A surface that mixes opposite charges with short polar side chains and little exposed hydrocarbon poses an awkward problem for a binder, because each polar group it covers gives up water and needs a partner in return. The site considered here, on the bacterial protein integration host factor subunit beta, is such a surface, formed by two helical stretches and the loop between them. The binder is an antibody Fv. All structures are models, and every gain or loss in binding described below is calculated rather than observed in an experiment.

Target sequence: MTKKEIVKWVIDKTGISQSQAKETVQETLDAMIEQIVKHGRLELRNFGVFEVRERKQRMARNPRTGEKVMVPKRKVVIFKPGRIMEERVRNS

Starting design: VH: EVQLEESGPELVKPGASVKISCKASGYNFTDYAINWLRQKPGQGLEWIGWVLEKLPDYNEKFKDKATLTADTSSSIVYMHLSSLTSDDNAVYFCTREADDGGLDYWGEGTLLTVSS VL: DILMTQTPLSLPVSLGDQASISCRSSQSLVGLLGNTYLEWYLQKPGQSPTLLIYKVSKRASGVPDRFSGSGSGTDFTLKISRVEAEDLGVYYCFQSALNQLTFGAGTKLEVK

Predicted starting complex, target first:
């Protein structure tokens, strides 16, 4: 399911225009990004938790060439699904 | 440059169907909705519906008249109009909906004439 | 459906005059993010419509600054400060706030 399909779903449920739905969905996603960046964590009840974690610097091997490369210290975003999401997936 | 190229004029008999096309170029086709409008002779503009990629939506007035589809590989939107009568005599426009709002690029229009 | 009411339906002018066209919507065009989804289009004789103004007051690319839009909520105005021959045609207001998109009936700007 793409962002366009989410936008269409919102239009069908609310009756707002394509332009307004597109802007609203994008602003929601941008607000989520802002909270993750600013606080390192975003908890959405009945959905899940986004969390920023640090990965240590390490050596890794390019899977195509076999060449060793340095993978620098970096931040990553991890998503932990909430209970309701896990139950709905299980029952699908 | 962005261009919308509509198919040429159509002359059809009552009860027939017609398929009008709108070929888009100069931009990423799937990123922008294409709207269809109708303008009867001497009258204003009516919104028929739009297609975003392959997802259509319709004015309720036109749900039984128009079917909108898209061929994303060729960047063409089609409008199928069924059970034509003289009430369908009009120019039909396709137009692109911009990200920031507004119908920013327009086809030249397709004249549909339903004659007895 | 949102009804869009334009006045006047016909506006005769002399070239060089100021022109003012009103558009009223049957309900607010303000969206959830605070934008107002009101647009103006010009259709010159024998041509496709072209976008003049979107979100009440923003001029589309290439539109001269003699065109200005204003208004809020349900009441909107398009002004042309000095009408030129190329400005003649039919002006439409259009709401893009709610699906079931609607146009006003048009205002014909013509020479006296």
């Amino acid at each position: 399911m793409t962002k366009k399909e989410i936008v269409k779903w919102v239009i069908d449920k609310t009756g707002i225009s394509q332009s307004q739905a597109k802007e609203t969905v994008q602003e929601t996603l941008d607000a989520m990004i802002e909270q993750i960046v600013k606080h390192g964590r975003l908890e959405l009840r009945n959905f899940g938790v986004f969390e920023v974690r640090e990965r240590k610097q390490r050596m890794a091997r390019n899977p195509r060439t076999g060449e060793k490369v340095m993978v620098p210290k970096r931040k990553v975003v991890i998503f932990k699904p909430g209970r309701i999401m896990e139950e709905r997936v299980r029952n699908s | 440059e962005v261009q919308l190229e509509e198919s040429g004029p159509e002359l059809v008999k009552p009860g027939a169907s017609v398929k009008i096309s709108c070929k888009a170029s100069g931009y990423n086709f799937t990123d922008y909705a294409i709207n269809w409008l109708r303008q009867k002779p001497g009258q204003g503009l009516e919104w028929i519906g739009w297609v975003l990629e392959k997802l259509p939506d319709y004015n309720e007035k036109f749900k039984d008249k128009a079917t909108l589809t898209a061929d994303t590989s060729s960047s063409i939107v089609y409008m199928h109009l069924s059970s034509l009568t003289s009430d369908d005599n009009a120019v039909y426009f396709c137009t692109r909906e911009a990200d920031d709002g507004g119908l920013d690029y327009w086809g030249e229009g397709t004249l549909l004439t339903v004659s007895s | 459906d949102i009804l869009m009411t334009q006045t006047p339906l016909s506006l005769p002018v002399s070239l060089g005059d100021q022109a003012s066209i009103s558009c009223r919507s049957s309900q607010s065009l303000v969206g959830l993010l605070g934008n107002t989804y009101l647009e103006w289009y010009l259709q010159k004789p024998g041509q496709s419509p072209t976008l003049l103004i979107y979100k009440v007051s923003k001029r589309a690319s290439g539109v001269p600054d003699r065109f200005s839009g204003s208004g809020s909520g349900t009441d909107f105005t398009l002004k042309i400060s000095r009408v030129e021959a190329e400005d003649l045609g039919v002006y439409y207001c259009f709401q893009s706030a709610l699906n079931q998109l609607t146009f006003g009936a048009g205002t014909k700007l013509e020479v006296k």

Antibody residues carry the prefix H: (heavy) or L: (light) and are numbered sequentially along each chain, while target residues have no prefix. At the outset, the heavy chain faces Lys4, Lys8, Gln18 and Lys22, and the light chain runs along the Gly15–Ser17 loop toward Gln20 and Glu23. Each mutant is made from, and compared with, the running best, initially the starting design.

L:N35I is predicted to be neutral. In CDR-L1, L:Asn35 hydrogen-bonds to Glu23, whereas isoleucine only grazes it. The bond seems dispensable, perhaps because L:Tyr37 and L:Lys55 also serve this carboxylate.

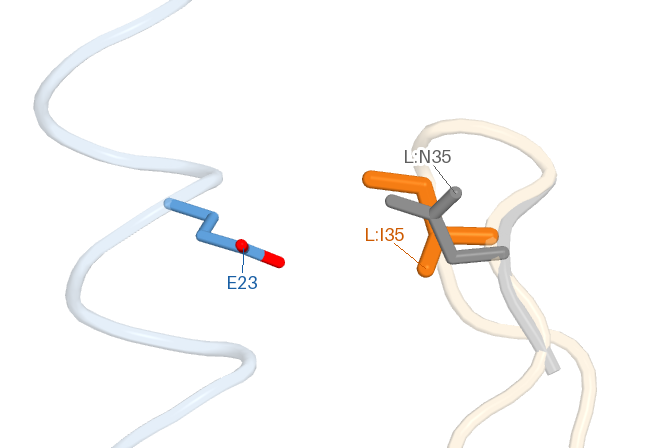
L:N35I beside Glu23, with the old side chain in gray, the new one in orange and target residues in blue. These views use one predicted model apiece and draw its polar contacts as dashes; the text counts only contacts that most of the models share.

With H:D31W + H:L52M + H:L55P + L:N99H, the modelled interface deteriorates sharply. Position H:31 loses its backbone hydrogen bond to Lys22, and methionine keeps the H:52 contact with Lys4, but H:Pro55 trades Lys4 and Glu5 for Lys8. L:His99 retains the backbone bond to Gly15 while leaving Ile11, and neighboring CDR-L3 contacts with Ile16 and Ser17 lapse. The damage cannot be assigned to one mutation.

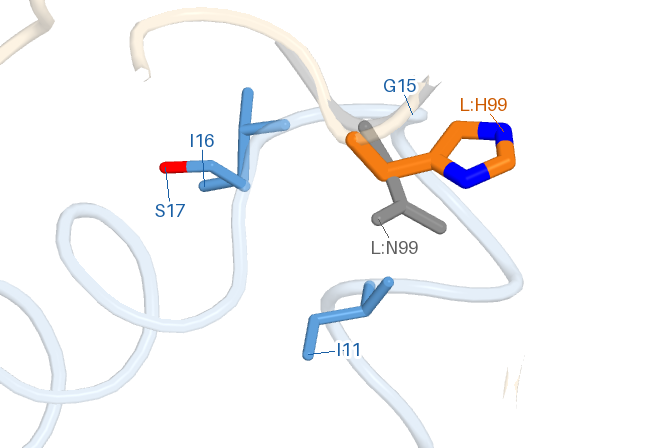
L:N99H with Ile11, Gly15, Ile16 and Ser17.

L:G31V is expected to reduce affinity. Glycine at this CDR-L1 position hardly reaches Gln20, and valine rests against it. The added contact does not explain the decline, but the loop may depend on glycine's small size or backbone freedom.

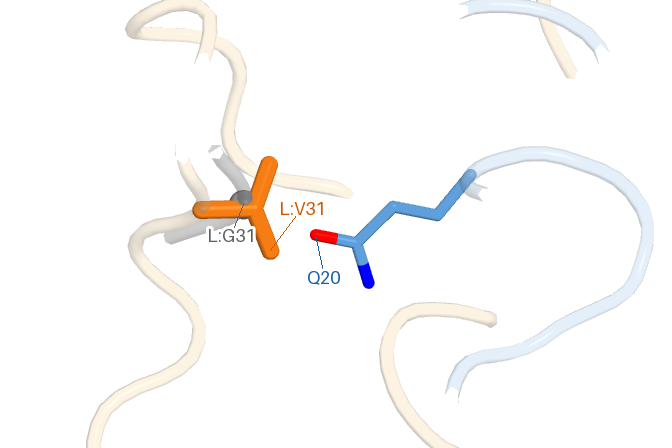
L:G31V next to Gln20.

L:S96T ranks about level with the running best. This CDR-L3 residue bonds to Ser17 through its backbone, which threonine does equally well. The nearby contacts of L:Ala97's backbone with Ser17 and of L:Leu98 with Ile16 are reduced, at no evident cost.

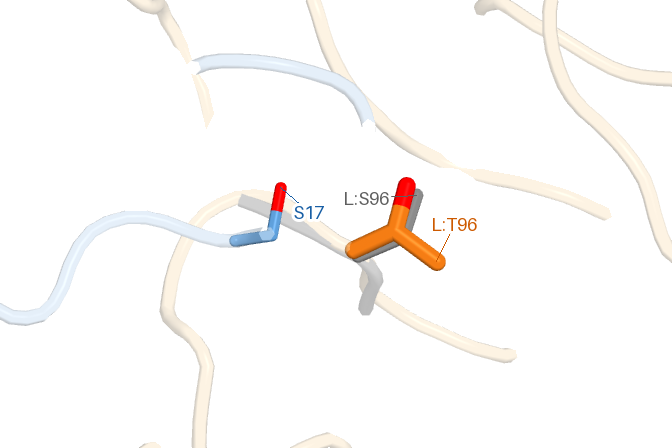
L:S96T next to Ser17.

L:G31H is computed to be unfavorable. Histidine lies against Gln20 and hydrogen-bonds to it and to Thr24, but L:Leu32 loses its backbone bond to Gln20 and L:Leu33 its contact with Glu23. That both a polar and a nonpolar replacement fare worse suggests that a bulky side chain here disturbs the loop.

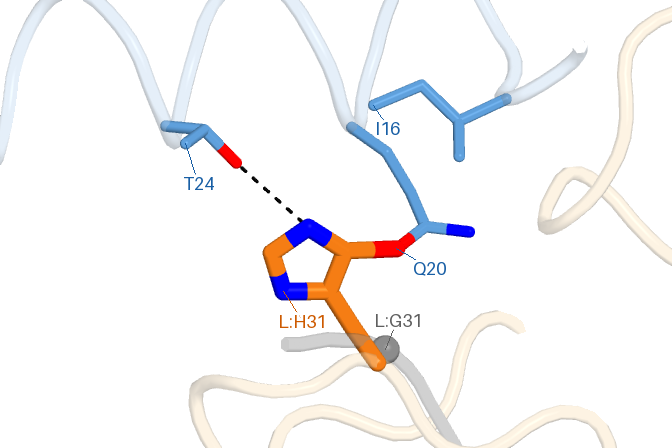
L:G31H with Ile16, Gln20 and Thr24.

H:E97L is predicted to be beneficial and becomes the running best. The CDR-H3 glutamate hydrogen-bonds to Ser19, while leucine instead leans on Gln18, and L:Tyr37 gains contact with Ser19. A plausible reading is that a bond to serine poorly repays the dehydration of a carboxylate, a cost that leucine avoids. The gain comes despite the loss of the H:Asp31 bond to Lys22 and the L:Leu98 contact with Ile16.

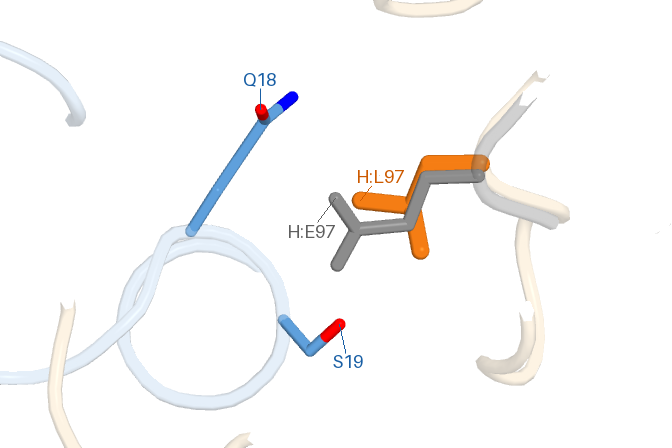
H:E97L with Gln18 and Ser19.

H:T30A + H:P56L + H:D57E + H:D100E leaves the ranking essentially unchanged. The bonds from H:30 to Lys4 and from H:56 to Lys8 use the backbone and survive the new side chains. H:Glu57, like aspartate, pairs with Lys8 while sitting near the like charge of Asp12. H:Glu100 eases away from Glu23, but the set brings no net benefit.

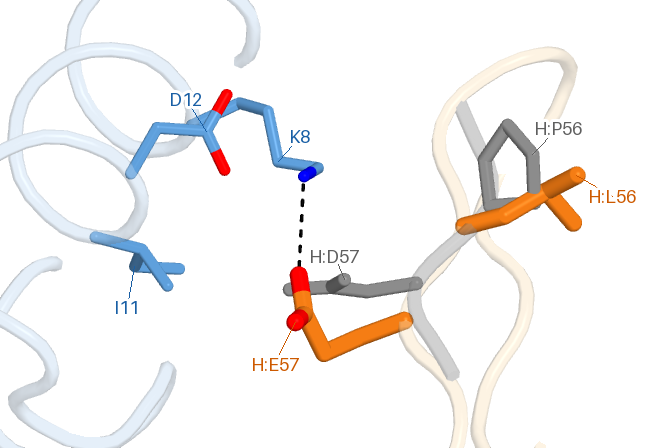
H:D57E + H:P56L with Lys8, Ile11 and Asp12.

L:L33F ranks worse. Leucine in CDR-L1 covers Glu23 and Glu27, whereas phenylalanine shifts to Thr24 and Glu27, and L:Tyr37 also loses its nonpolar contact with Glu23. The rigid ring probably fits the hydrocarbon stems of these glutamates less well than leucine does.

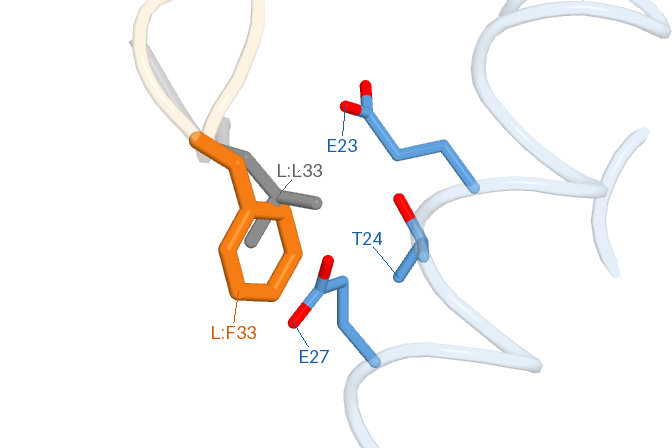
L:L33F with Glu23, Thr24 and Glu27.

L:N99R has no clear effect on predicted affinity. Arginine preserves this CDR-L3 position's contact with Ile11 and backbone bond to Gly15, and adds a salt bridge to Asp12. It also approaches the positive Lys8, and H:Leu97 loses contact with Gln18, either of which may offset the new pairing.

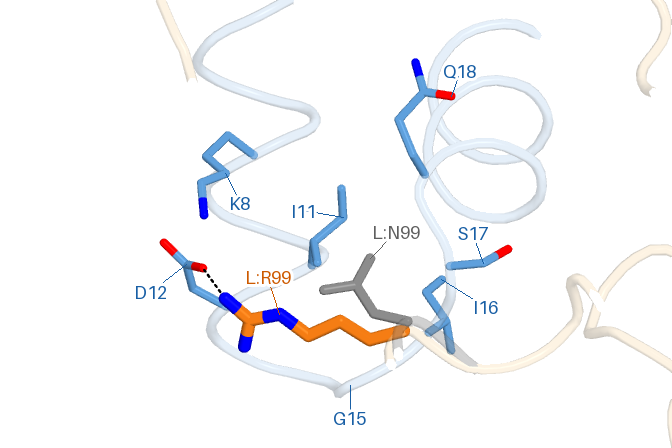
L:N99R with Lys8, Ile11, Asp12 and the Gly15–Gln18 segment.

H:L52E is computed to be neutral. The CDR-H2 glutamate keeps leucine's contact with Lys4, and adds a hydrogen bond to Gln18 and a salt bridge to Lys22. H:Asp99 loses its own bridge to Lys22, however, so the lysine appears merely to change partners.

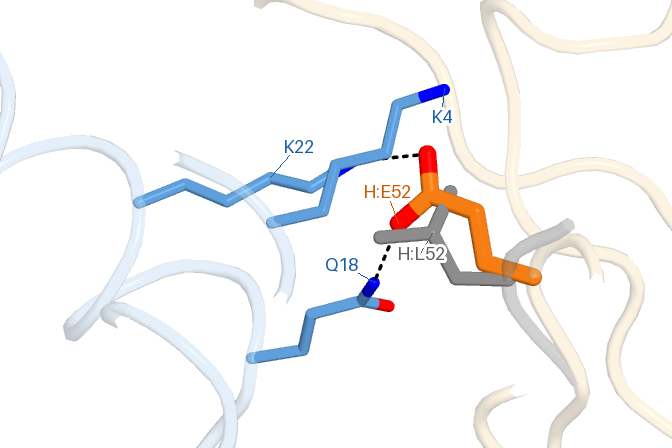
H:L52E with Lys4, Gln18 and Lys22.

H:L97R + L:Y37S + L:L98H + L:L101N is predicted to be strongly deleterious. The complex cannot be modelled reliably, so its new contacts are unknown. The set puts a charge in place of the leucine beside Gln18, removes the ring spanning Ser19, Gln20 and Glu23, and alters two leucines at the fringe of the target loop. The first two changes are plausible causes, but neither is isolated.

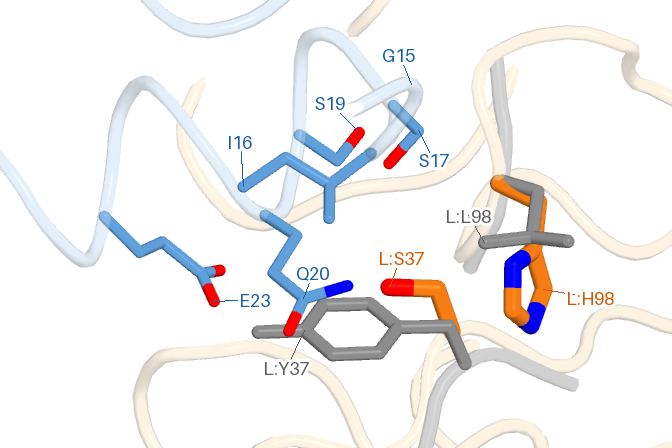
L:Y37S + L:L98H, laid onto the earlier design's pose, with Gly15–Ser17, Ser19, Gln20 and Glu23.

With H:A33S + H:P56T + L:Y37F + L:N99R, the modelled interface improves, and this mutant becomes the running best. In CDR-H1, serine hydrogen-bonds to Gln18, which alanine scarcely reaches. H:Thr56 keeps the backbone bond to Lys8. L:Phe37 gives up tyrosine's hydrogen bond to Glu23 but still covers Ser19, Gln20 and Glu23. L:Arg99 bridges to Asp12 and bonds to the backbone of Ile11.

Lys8 now lies against H:Trp50, H:Leu55 and H:Asp57, and that aspartate loses both its salt bridge to Lys8 and its unfavorable proximity to Asp12. Since L:N99R alone is neutral, the gain presumably involves the other mutations, though none can be singled out.

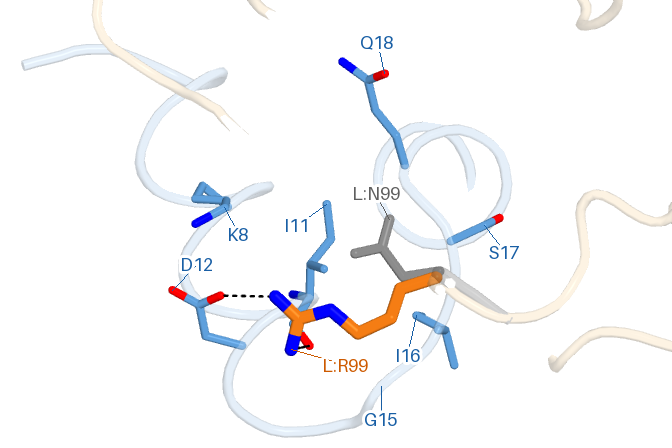
L:N99R with Lys8, Ile11, Asp12 and the Gly15–Gln18 segment.

L:N35S is expected to leave affinity about the same. Serine keeps asparagine's hydrogen bond to Glu23, although nonpolar contact with that residue thins. Together with the isoleucine result, this suggests a permissive position.

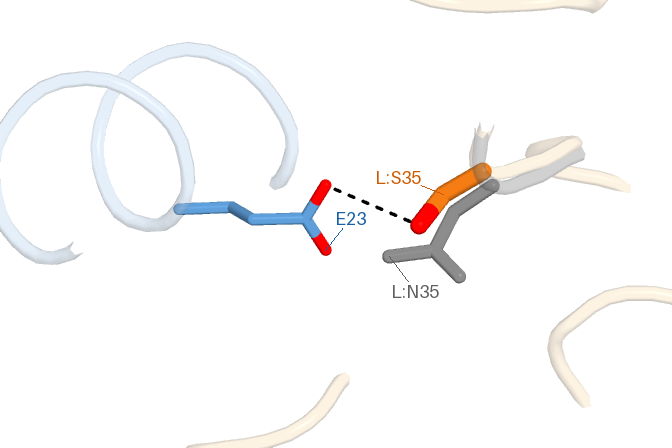
L:N35S next to Glu23.

L:A97L ranks neither better nor worse. This CDR-L3 residue bonds to Ser17 and Gln20 through its main chain. Leucine preserves those bonds and adds no contact, so the extra bulk apparently goes unused.

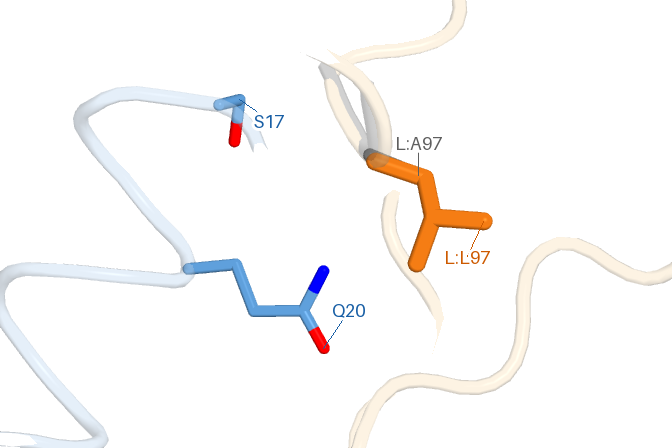
L:A97L with Ser17 and Gln20.

The modelled interface holds steady with L:S96N. Asparagine keeps the backbone bond to Ser17 and adds a hydrogen bond to Ser19, while L:Arg99 loses its bond to the Ile11 backbone. As with threonine, the main chain seems to matter more than the side chain.

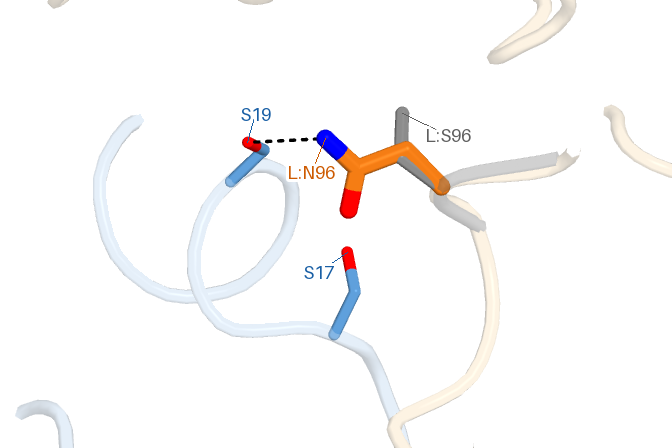
L:S96N with Ser17 and Ser19.

L:R99S is predicted to be neutral. Serine gives up the Asp12 salt bridge and the Ile11 contacts, but keeps the main-chain bond to Gly15 and adds a side-chain bond to that residue's backbone. The nearby positive charge is gone, and H:Asp57 pairs with Lys8 again. The alternative charge arrangements appear roughly equivalent.

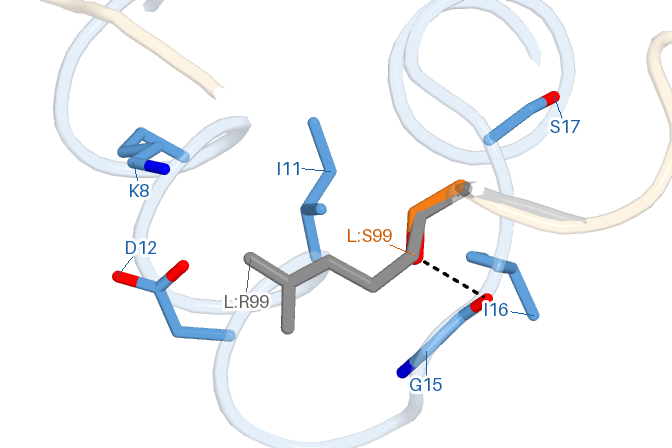
L:R99S with Lys8, Ile11, Asp12 and the Gly15–Ser17 loop.

The best design overall is H:A33S + H:P56T + H:E97L + L:Y37F + L:N99R. It ranks better than the starting design, and its predicted interface is of moderate confidence.

Final design: VH: EVQLEESGPELVKPGASVKISCKASGYNFTDYSINWLRQKPGQGLEWIGWVLEKLTDYNEKFKDKATLTADTSSSIVYMHLSSLTSDDNAVYFCTRLADDGGLDYWGEGTLLTVSS VL: DILMTQTPLSLPVSLGDQASISCRSSQSLVGLLGNTFLEWYLQKPGQSPTLLIYKVSKRASGVPDRFSGSGSGTDFTLKISRVEAEDLGVYYCFQSALRQLTFGAGTKLEVK

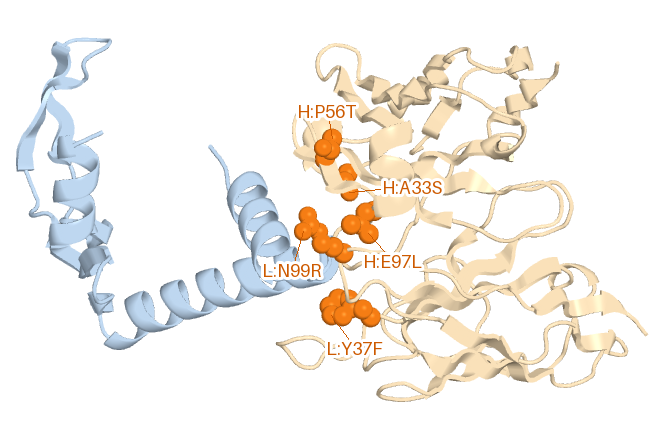
The whole final complex, with the target in pale blue, the binder in pale orange and side chains that differ from the start as orange spheres.

The predictions favor a binder that covers the center of this site with uncharged side chains. Leucine is preferred to glutamate at H:97 beside Gln18, the only gain traced to a single mutation. The best design also places a small hydroxyl at H:33 and an aromatic ring at L:37 across Ser19, Gln20 and Glu23, where the tyrosine hydroxyl appears unnecessary. CDR-L3 holds Gly15 and Ser17 mainly by backbone bonds from L:96, L:97 and L:99, and tolerates several side chains there. Around this center, H:Trp50, H:Leu52 and H:Leu55 cover the stems of Lys4 and Lys8. Salt bridges join H:Glu53 to Lys4, H:Asp99 to Lys22 and L:Lys55 to Glu23, although these positions are not themselves varied.

The models argue against bulk in place of L:Gly31 and against phenylalanine in place of L:Leu33. More tentatively, they disfavor combining a charge at H:97 with loss of the L:37 ring. Added salt bridges and hydrogen bonds bring no predicted gain on their own when they displace an existing partner or draw a charge near its like.